User: What surface does this 94-residue minibinder cover on its target, an RTX toxin-activating lysine-acyltransferase from Enterobacterales?

Target: MSEWQQRILPSFELNQFCYYEDEHGHPIAFCNWAFLSEQNRDELLSGERELIHTDWRSGPHIFFPEMIAPFGHGREVARDLRRRVFLPWKGQKACTVRGKLDVQNNRCIRQVQWFFV

Starting binder: REAEILAEALSALEAVGRGELDEAEAEAIVSELLDRFFDESRVLIYIAAAINKASGGFSEEQRRRVLSVARSVFERLESSSSSSELVRRLRRLQ

Model: It covers the target's N-terminal helical region, including Trp4, Ile8 and Phe12, and the neighbouring strands and loops around Tyr19, Pro27 and Phe30. Binder helices 3, 4 and 5 make the contacts. All structures and outcomes here are computed predictions, and real binding may differ.

User: With the starting binder as the reference, I'm curious whether Arg71Pro with Gln94His leaves the target bound more firmly.

Model: No, less firmly, by prediction, and no reliable binding mode emerges. Arg71 lies against the target's Leu9, while Gln94 only grazes its Met67 and Ile68. Proline may disrupt binder helix 4, though either substitution could be responsible.

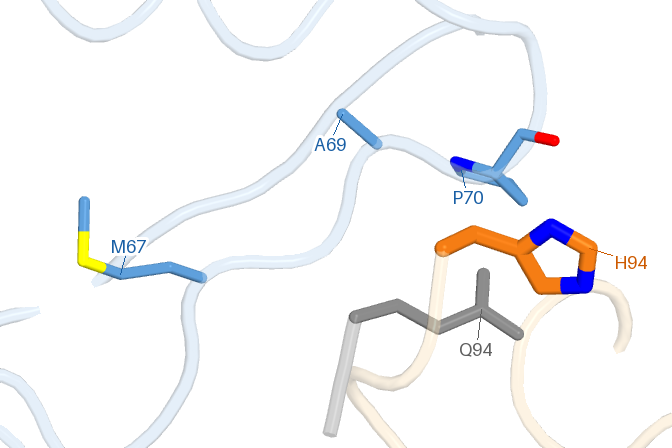
Gln94His near target Met67, Ala69 and Pro70, with the old side chain gray, the new one orange and target residues blue. These views use one predicted model apiece and draw its polar contacts as dashes; the text counts only contacts that most of the models share.

User: How would binding shift if the binder took on Arg42Met and Arg92Ala?

Model: It would probably not shift much, so the reference stays. Methionine keeps arginine's contact with the target's Phe71. Ala92 gives up salt bridges to target Glu3 and Glu66, but also escapes the like charge of target Arg7, which may compensate.

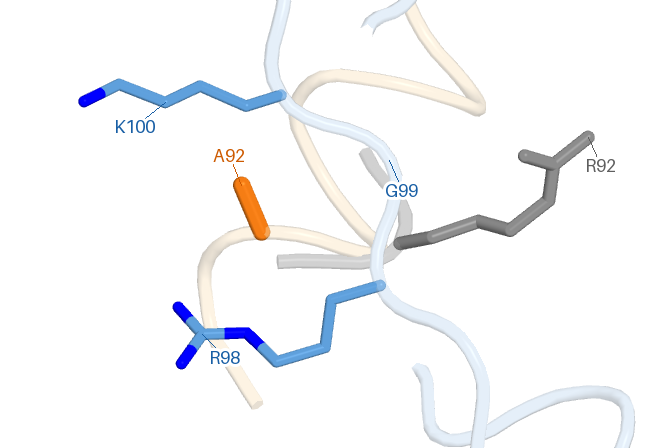
Arg92Ala near target Arg98, Gly99 and Lys100, with the old binder overlaid on the new pose.

User: Judge the design with Asn52Lys, Phe74Leu and Val87Tyr: does binding drop?

Model: No, predicted binding climbs sharply, making this the reference. Lys52 keeps asparagine's contact with target Tyr19 and reaches further, lying along Phe17 and hydrogen bonding to its backbone and to Asn15. Leu74 still meets the target's Trp4, Ile8 and Phe12, and position 87 has no steady contact before or after. The lysine is a plausible cause, but is not isolated.

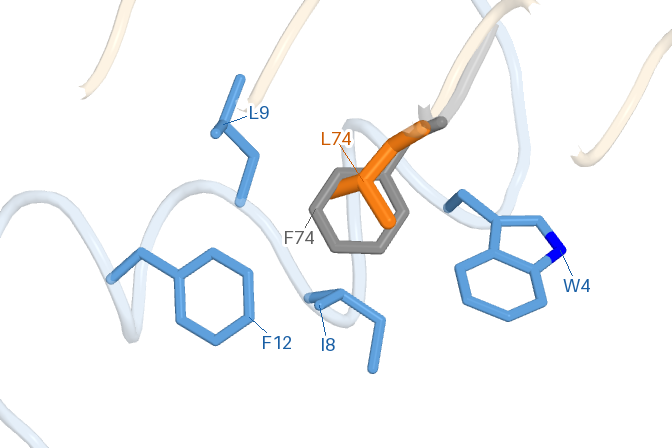
Phe74Leu beside target Trp4, Ile8, Leu9 and Phe12.

User: Can Ile45Gln with Leu77Tyr be regarded as beneficial for engaging the target?

Model: No, the pair is predicted to be very detrimental, leaving the binder's placement uncertain. Ile45 sits against target Pro27, Ile28, Ala29 and Pro70, a nonpolar patch that probably suits glutamine poorly. Tyrosine may also crowd the target's Trp4, which Leu77 touches.

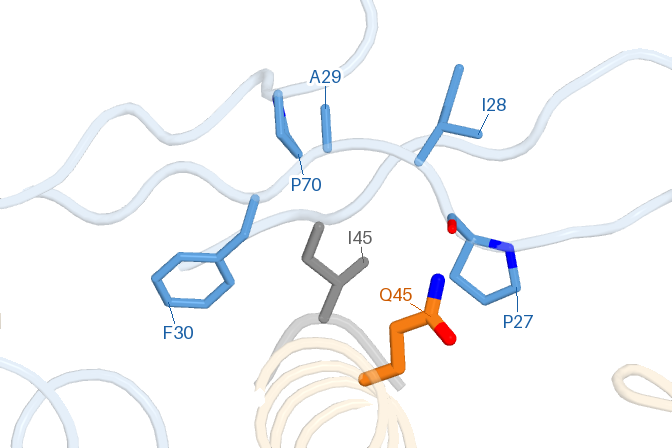
Ile45Gln overlaid on the earlier pose, near target Pro27, Ile28, Ala29, Phe30 and Pro70.

User: Are Glu40Pro and Arg42Met together a gain-of-affinity pair?

Model: Yes, predicted affinity improves, and this becomes the reference. Position 40 makes no steady contact either way, and Met42 meets target Phe71 as arginine does. Elsewhere, binder Tyr87 gains target Trp4, and binder Arg91 pairs with target Glu3. Proline might steady the start of helix 3, but the local contacts don't explain the gain.

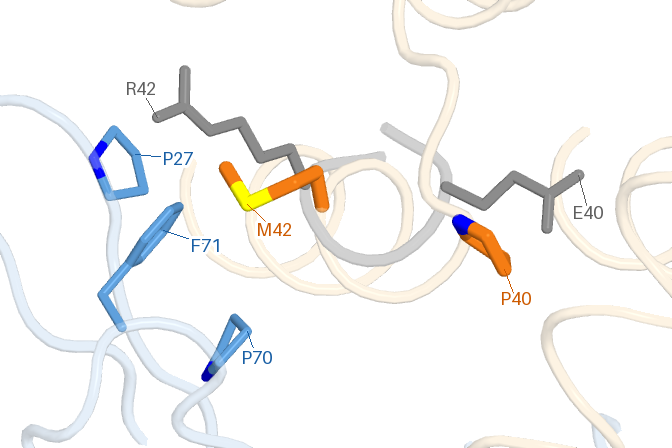
Arg42Met and Glu40Pro with target Pro27, Pro70 and Phe71.

User: I'd appreciate your insight on whether Lys53Ala with Leu77Val holds the target more firmly than the reference does.

Model: No, far less firmly in the prediction, which finds no dependable pose. Alanine cannot reproduce Lys53's salt bridge to target Glu21 or its reach to Tyr19. Leu77 has no steady target contact in this reference, but valine favors helices less and could contribute.

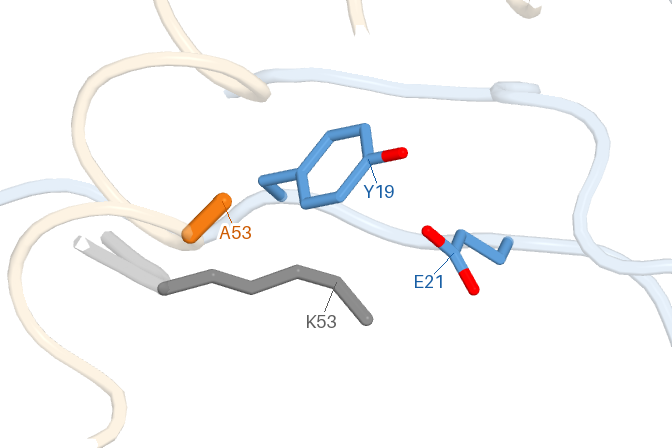
Lys53Ala beside target Tyr19 and Glu21.

User: What would Ala3Ser, Tyr46Phe and Arg71Thr do to binding?

Model: It would likely weaken greatly, with no trustworthy complex predicted. Ala3 has no steady target contact, and Tyr46 rests on target Pro27, as phenylalanine might too. Threonine cannot replace Arg71's salt bridge to target Glu13, which makes it a suspect, though unproven.

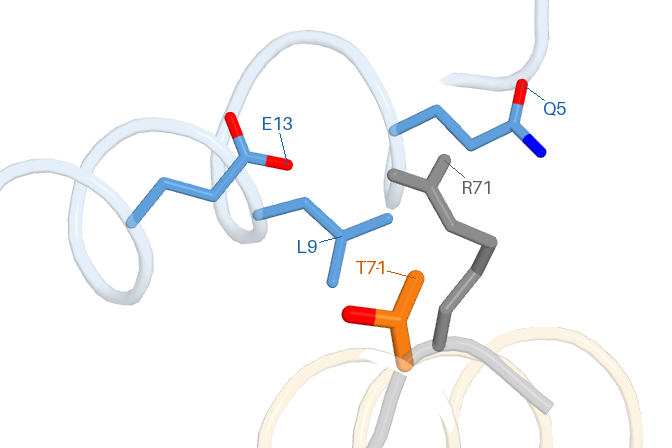
Arg71Thr overlaid on the earlier pose, near target Gln5, Leu9 and Glu13.

User: Judge the Ala49Met design: does binding fall?

Model: Yes, predicted binding drops. Methionine keeps alanine's contacts with target Tyr19 and Pro27 and adds Glu21, but binder Leu6 loses target Pro27 and binder Ile45 loses target Ile28. The extra bulk seems to push neighbouring parts of the binder away.

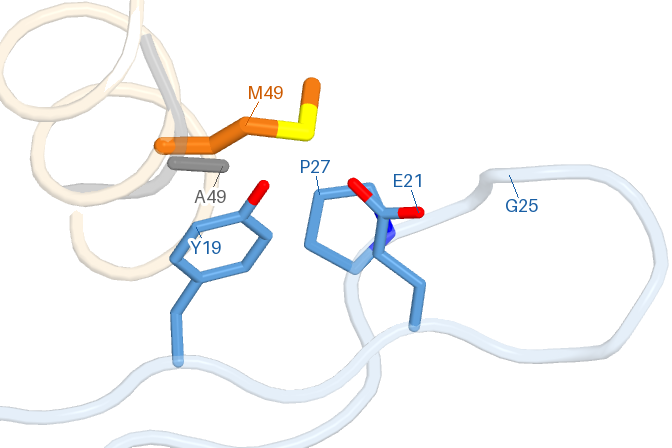
Ala49Met among target Tyr19, Glu21, Gly25 and Pro27.

User: Can Ala3Asn, Leu44His and Ala49Leu be considered beneficial?

Model: No, they are expected to be highly detrimental, and the binder finds no convincing position. Histidine brings polarity where Leu44 meets the target's hydrophobic Ile8 and Phe30. Leucine at 49 may crowd target Tyr19 and Pro27, as methionine seems to. Ala3 makes no steady contact, but the effects cannot be separated.

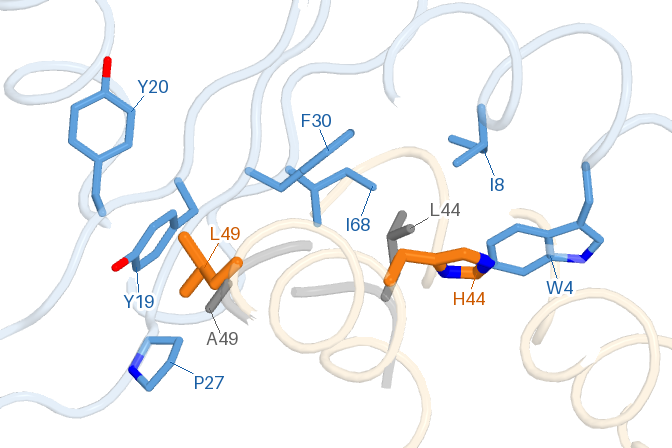
Leu44His and Ala49Leu overlaid on the earlier pose, with target Trp4, Ile8, Tyr19, Tyr20, Pro27, Phe30 and Ile68.

User: Does Ala48Lys with Leu90Gly bring a gain in affinity?

Model: No, it greatly reduces predicted affinity, and the pose becomes unreliable. Ala48 nestles among target Phe12, Phe17 and Phe30, where a long, charged chain probably cannot fit. Leu90 only brushes target Ile68, although glycine could loosen helix 5.

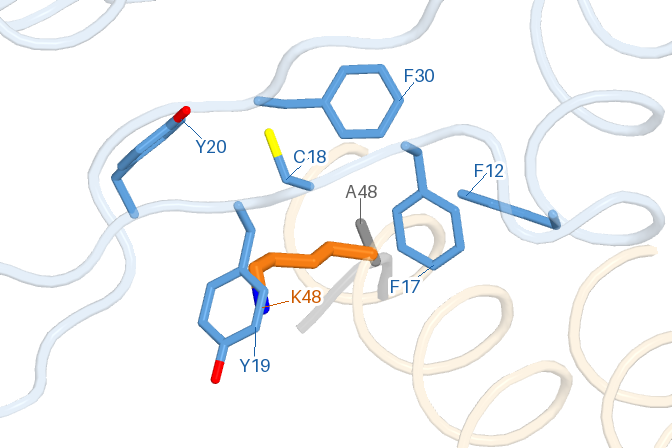
Ala48Lys overlaid on the earlier pose, with target Phe12, Phe17, Cys18, Tyr19, Tyr20 and Phe30.

User: I'm curious whether Lys52Trp leaves the target bound more firmly.

Model: No, much less firmly, according to a prediction that cannot place the binder with confidence. Lysine lays its slim chain along target Phe17 and Tyr19 and hydrogen bonds to Asn15 and the Phe17 backbone. A rigid, bulky ring presumably cannot do both, despite the aromatic surroundings.

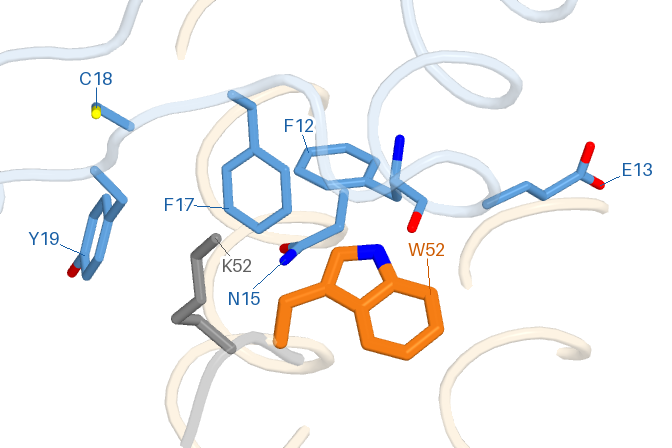
Lys52Trp near target Phe12, Glu13, Asn15, Phe17, Cys18 and Tyr19.

User: How would binding shift with Glu78Tyr, Arg92Leu and Gln94Phe?

Model: It would likely weaken, and the pose moves. Tyr78 still touches target Trp4 but loses glutamate's hydrogen bond to Ser2. Leu92 settles against target Gly99, which arginine only skims. Phe94 trades a hydrogen bond to target Glu66 for contacts around Met67 and Ile68 and a backbone bond to Arg98. Binder Tyr87 and Arg91 lose target Trp4 and Glu3, so the new packing apparently fails to repay the losses.

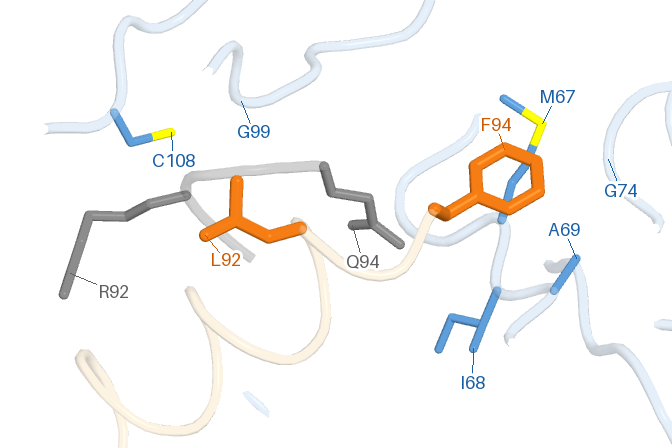
Gln94Phe and Arg92Leu near target Met67, Ile68, Ala69, Gly74, Gly99 and Cys108, with the old binder overlaid on the new pose.

User: Judge the design with Ile45Val and Ala48Gly: does binding drop?

Model: Yes, predicted binding drops steeply, with no credible docking. Both substitutions trim side chains, Ile45 against target Pro27 and Pro70, and Ala48 against the target's phenylalanine cluster. They may leave gaps, and glycine may also destabilize helix 3.

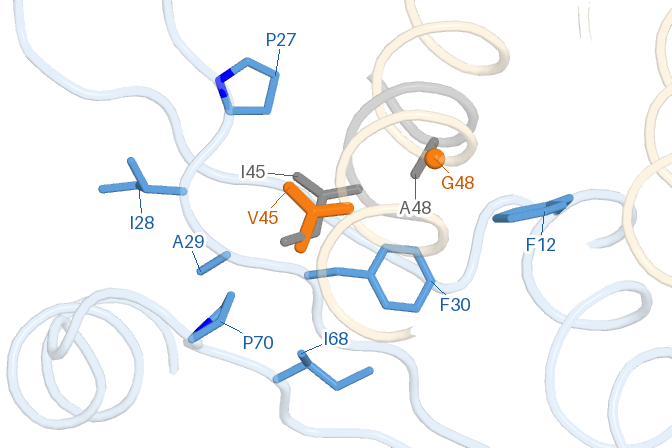
Ile45Val and Ala48Gly with target Phe12, Pro27, Ile28, Ala29, Phe30, Ile68 and Pro70.

User: Can Ile47Leu be regarded as beneficial?

Model: Yes, it is predicted to be beneficial and becomes the reference. Both side chains touch target Phe12, and binder Leu74 now also meets target Ile8. Moving the branch away from the backbone may let helices 3 and 4 settle better against the target.

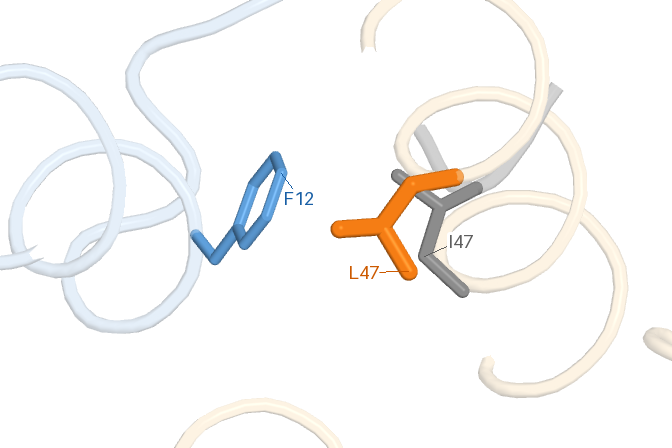
Ile47Leu beside target Phe12.

User: Is Ile51Thr with Arg91Ala a gain-of-affinity combination?

Model: No, predicted affinity is essentially unchanged, and the reference stands. Threonine keeps isoleucine's contact with target Phe12, which binder Ala70 now touches too. Ala91 loses both the salt bridge to target Glu3 and the repulsion from target Arg7, effects that may cancel.

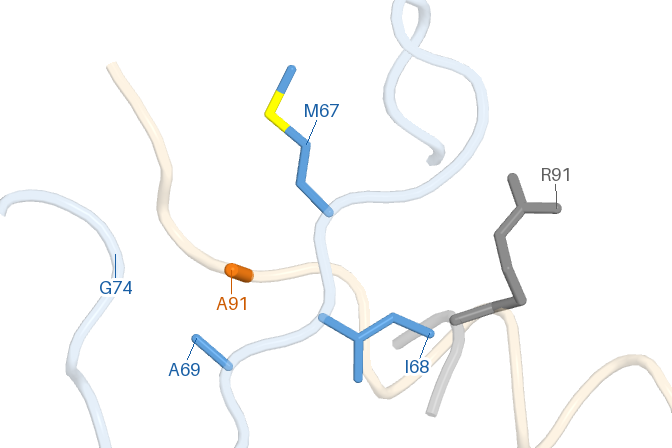
Arg91Ala near target Met67, Ile68, Ala69 and Gly74, with the old binder overlaid on the new pose.

User: I wonder whether Ser41Ala with Glu78Asp holds the target more firmly than the reference does.

Model: Yes, more firmly, as modelled, and both are carried forward. Ala41 rests on target Pro70, which serine hardly reaches. Glu78 hydrogen bonds to target Ser2 and Gln5, whereas the shorter Asp78 bonds to Gln5 and the backbone of Glu3, Trp4 and Gln5. It appears to cap the start of the target's helix, despite the like charge of Glu3. Either substitution may contribute.

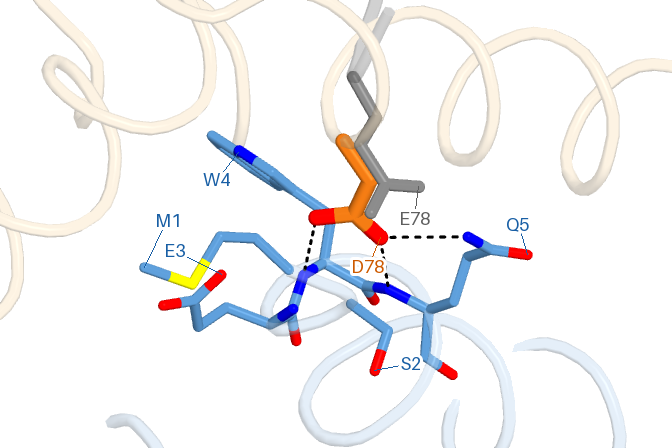
Glu78Asp beside target Met1, Ser2, Glu3, Trp4 and Gln5.

User: How would binding respond to Leu6Val and Arg71Ile?

Model: It would likely weaken a great deal. Val6 loses leucine's contact with target Pro27, and Ile71 keeps target Leu9 but forfeits the Glu13 salt bridge. Binder Ala41, Glu75 and Asp78 also lose contacts, although binder Arg91 gains target Glu66. Every replacement of Arg71 fares poorly, which suggests it matters, but none comes alone.

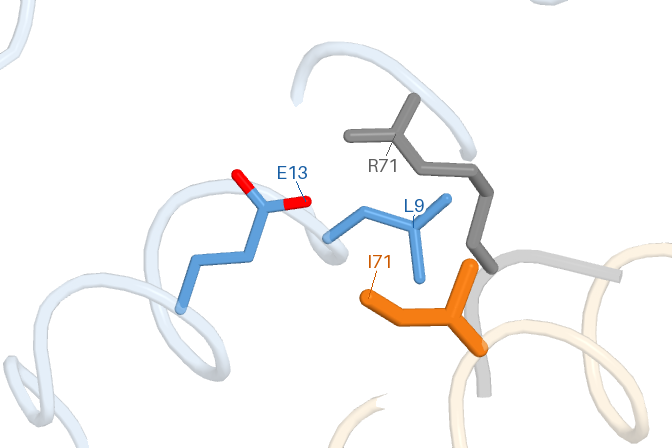
Arg71Ile beside target Leu9 and Glu13.

User: Judge the design with Leu67His and Ser83Gly: does binding decline?

Model: No, predicted binding climbs, and this becomes the reference. His67 keeps leucine's contacts with target Phe12 and Glu13 and adds a hydrogen bond to the Phe12 backbone. Ser83 only grazes target Trp4, whereas Gly83 bonds to it through its own backbone, perhaps because it can approach more closely. The credit cannot be divided.

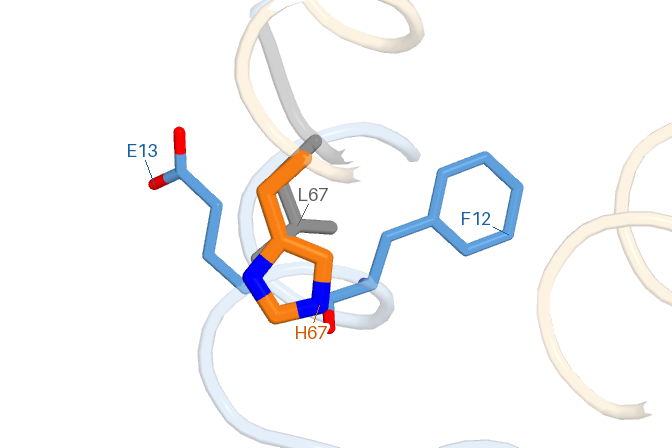
Leu67His beside target Phe12 and Glu13.

User: Which design is best overall, and what does this target want from a binder?

Model: That last design is best, with a confidently modelled interface and far stronger predicted binding than the start.

Final binder: REAEILAEALSALEAVGRGELDEAEAEAIVSELLDRFFDPAMVLIYLAAAIKKASGGFSEEQRRRVHSVARSVLERLDSSSSGSELYRRLRRLQ

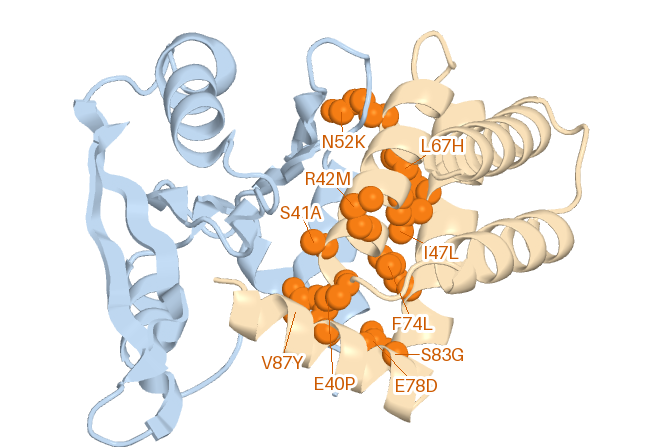
The final complex, with the target pale blue, the binder pale orange and side chains that differ from the start as orange spheres.

The predictions favor a closely fitted nonpolar face on binder helix 3: Leu44 against target Ile8 and Phe30, Ile45 against Pro27 and Pro70, Leu47 against Phe12, and small alanines at 48 and 49. Binder Leu74 extends this face over the target's first helix.

Around it, they favor polar groups of the right reach. Binder Lys52 bonds to target Asn15 and Phe17, Lys53 and Arg71 pair with target Glu21 and Glu13, His67 meets the target's Phe12 backbone, and Asp78 caps the target's helix. Binder Gly83 and Tyr87 flank target Trp4, with the tyrosine now hydrogen bonding to target Arg7 and Glu66.

Binder positions 42, 51, 91 and 92 look more tolerant. The predictions argue against extra bulk at 49 or 52 and, less directly because those substitutions come in groups, against polar residues at 44, 45 or 48, trimming 45 and 48, or giving up the salt bridges at 53 and 71.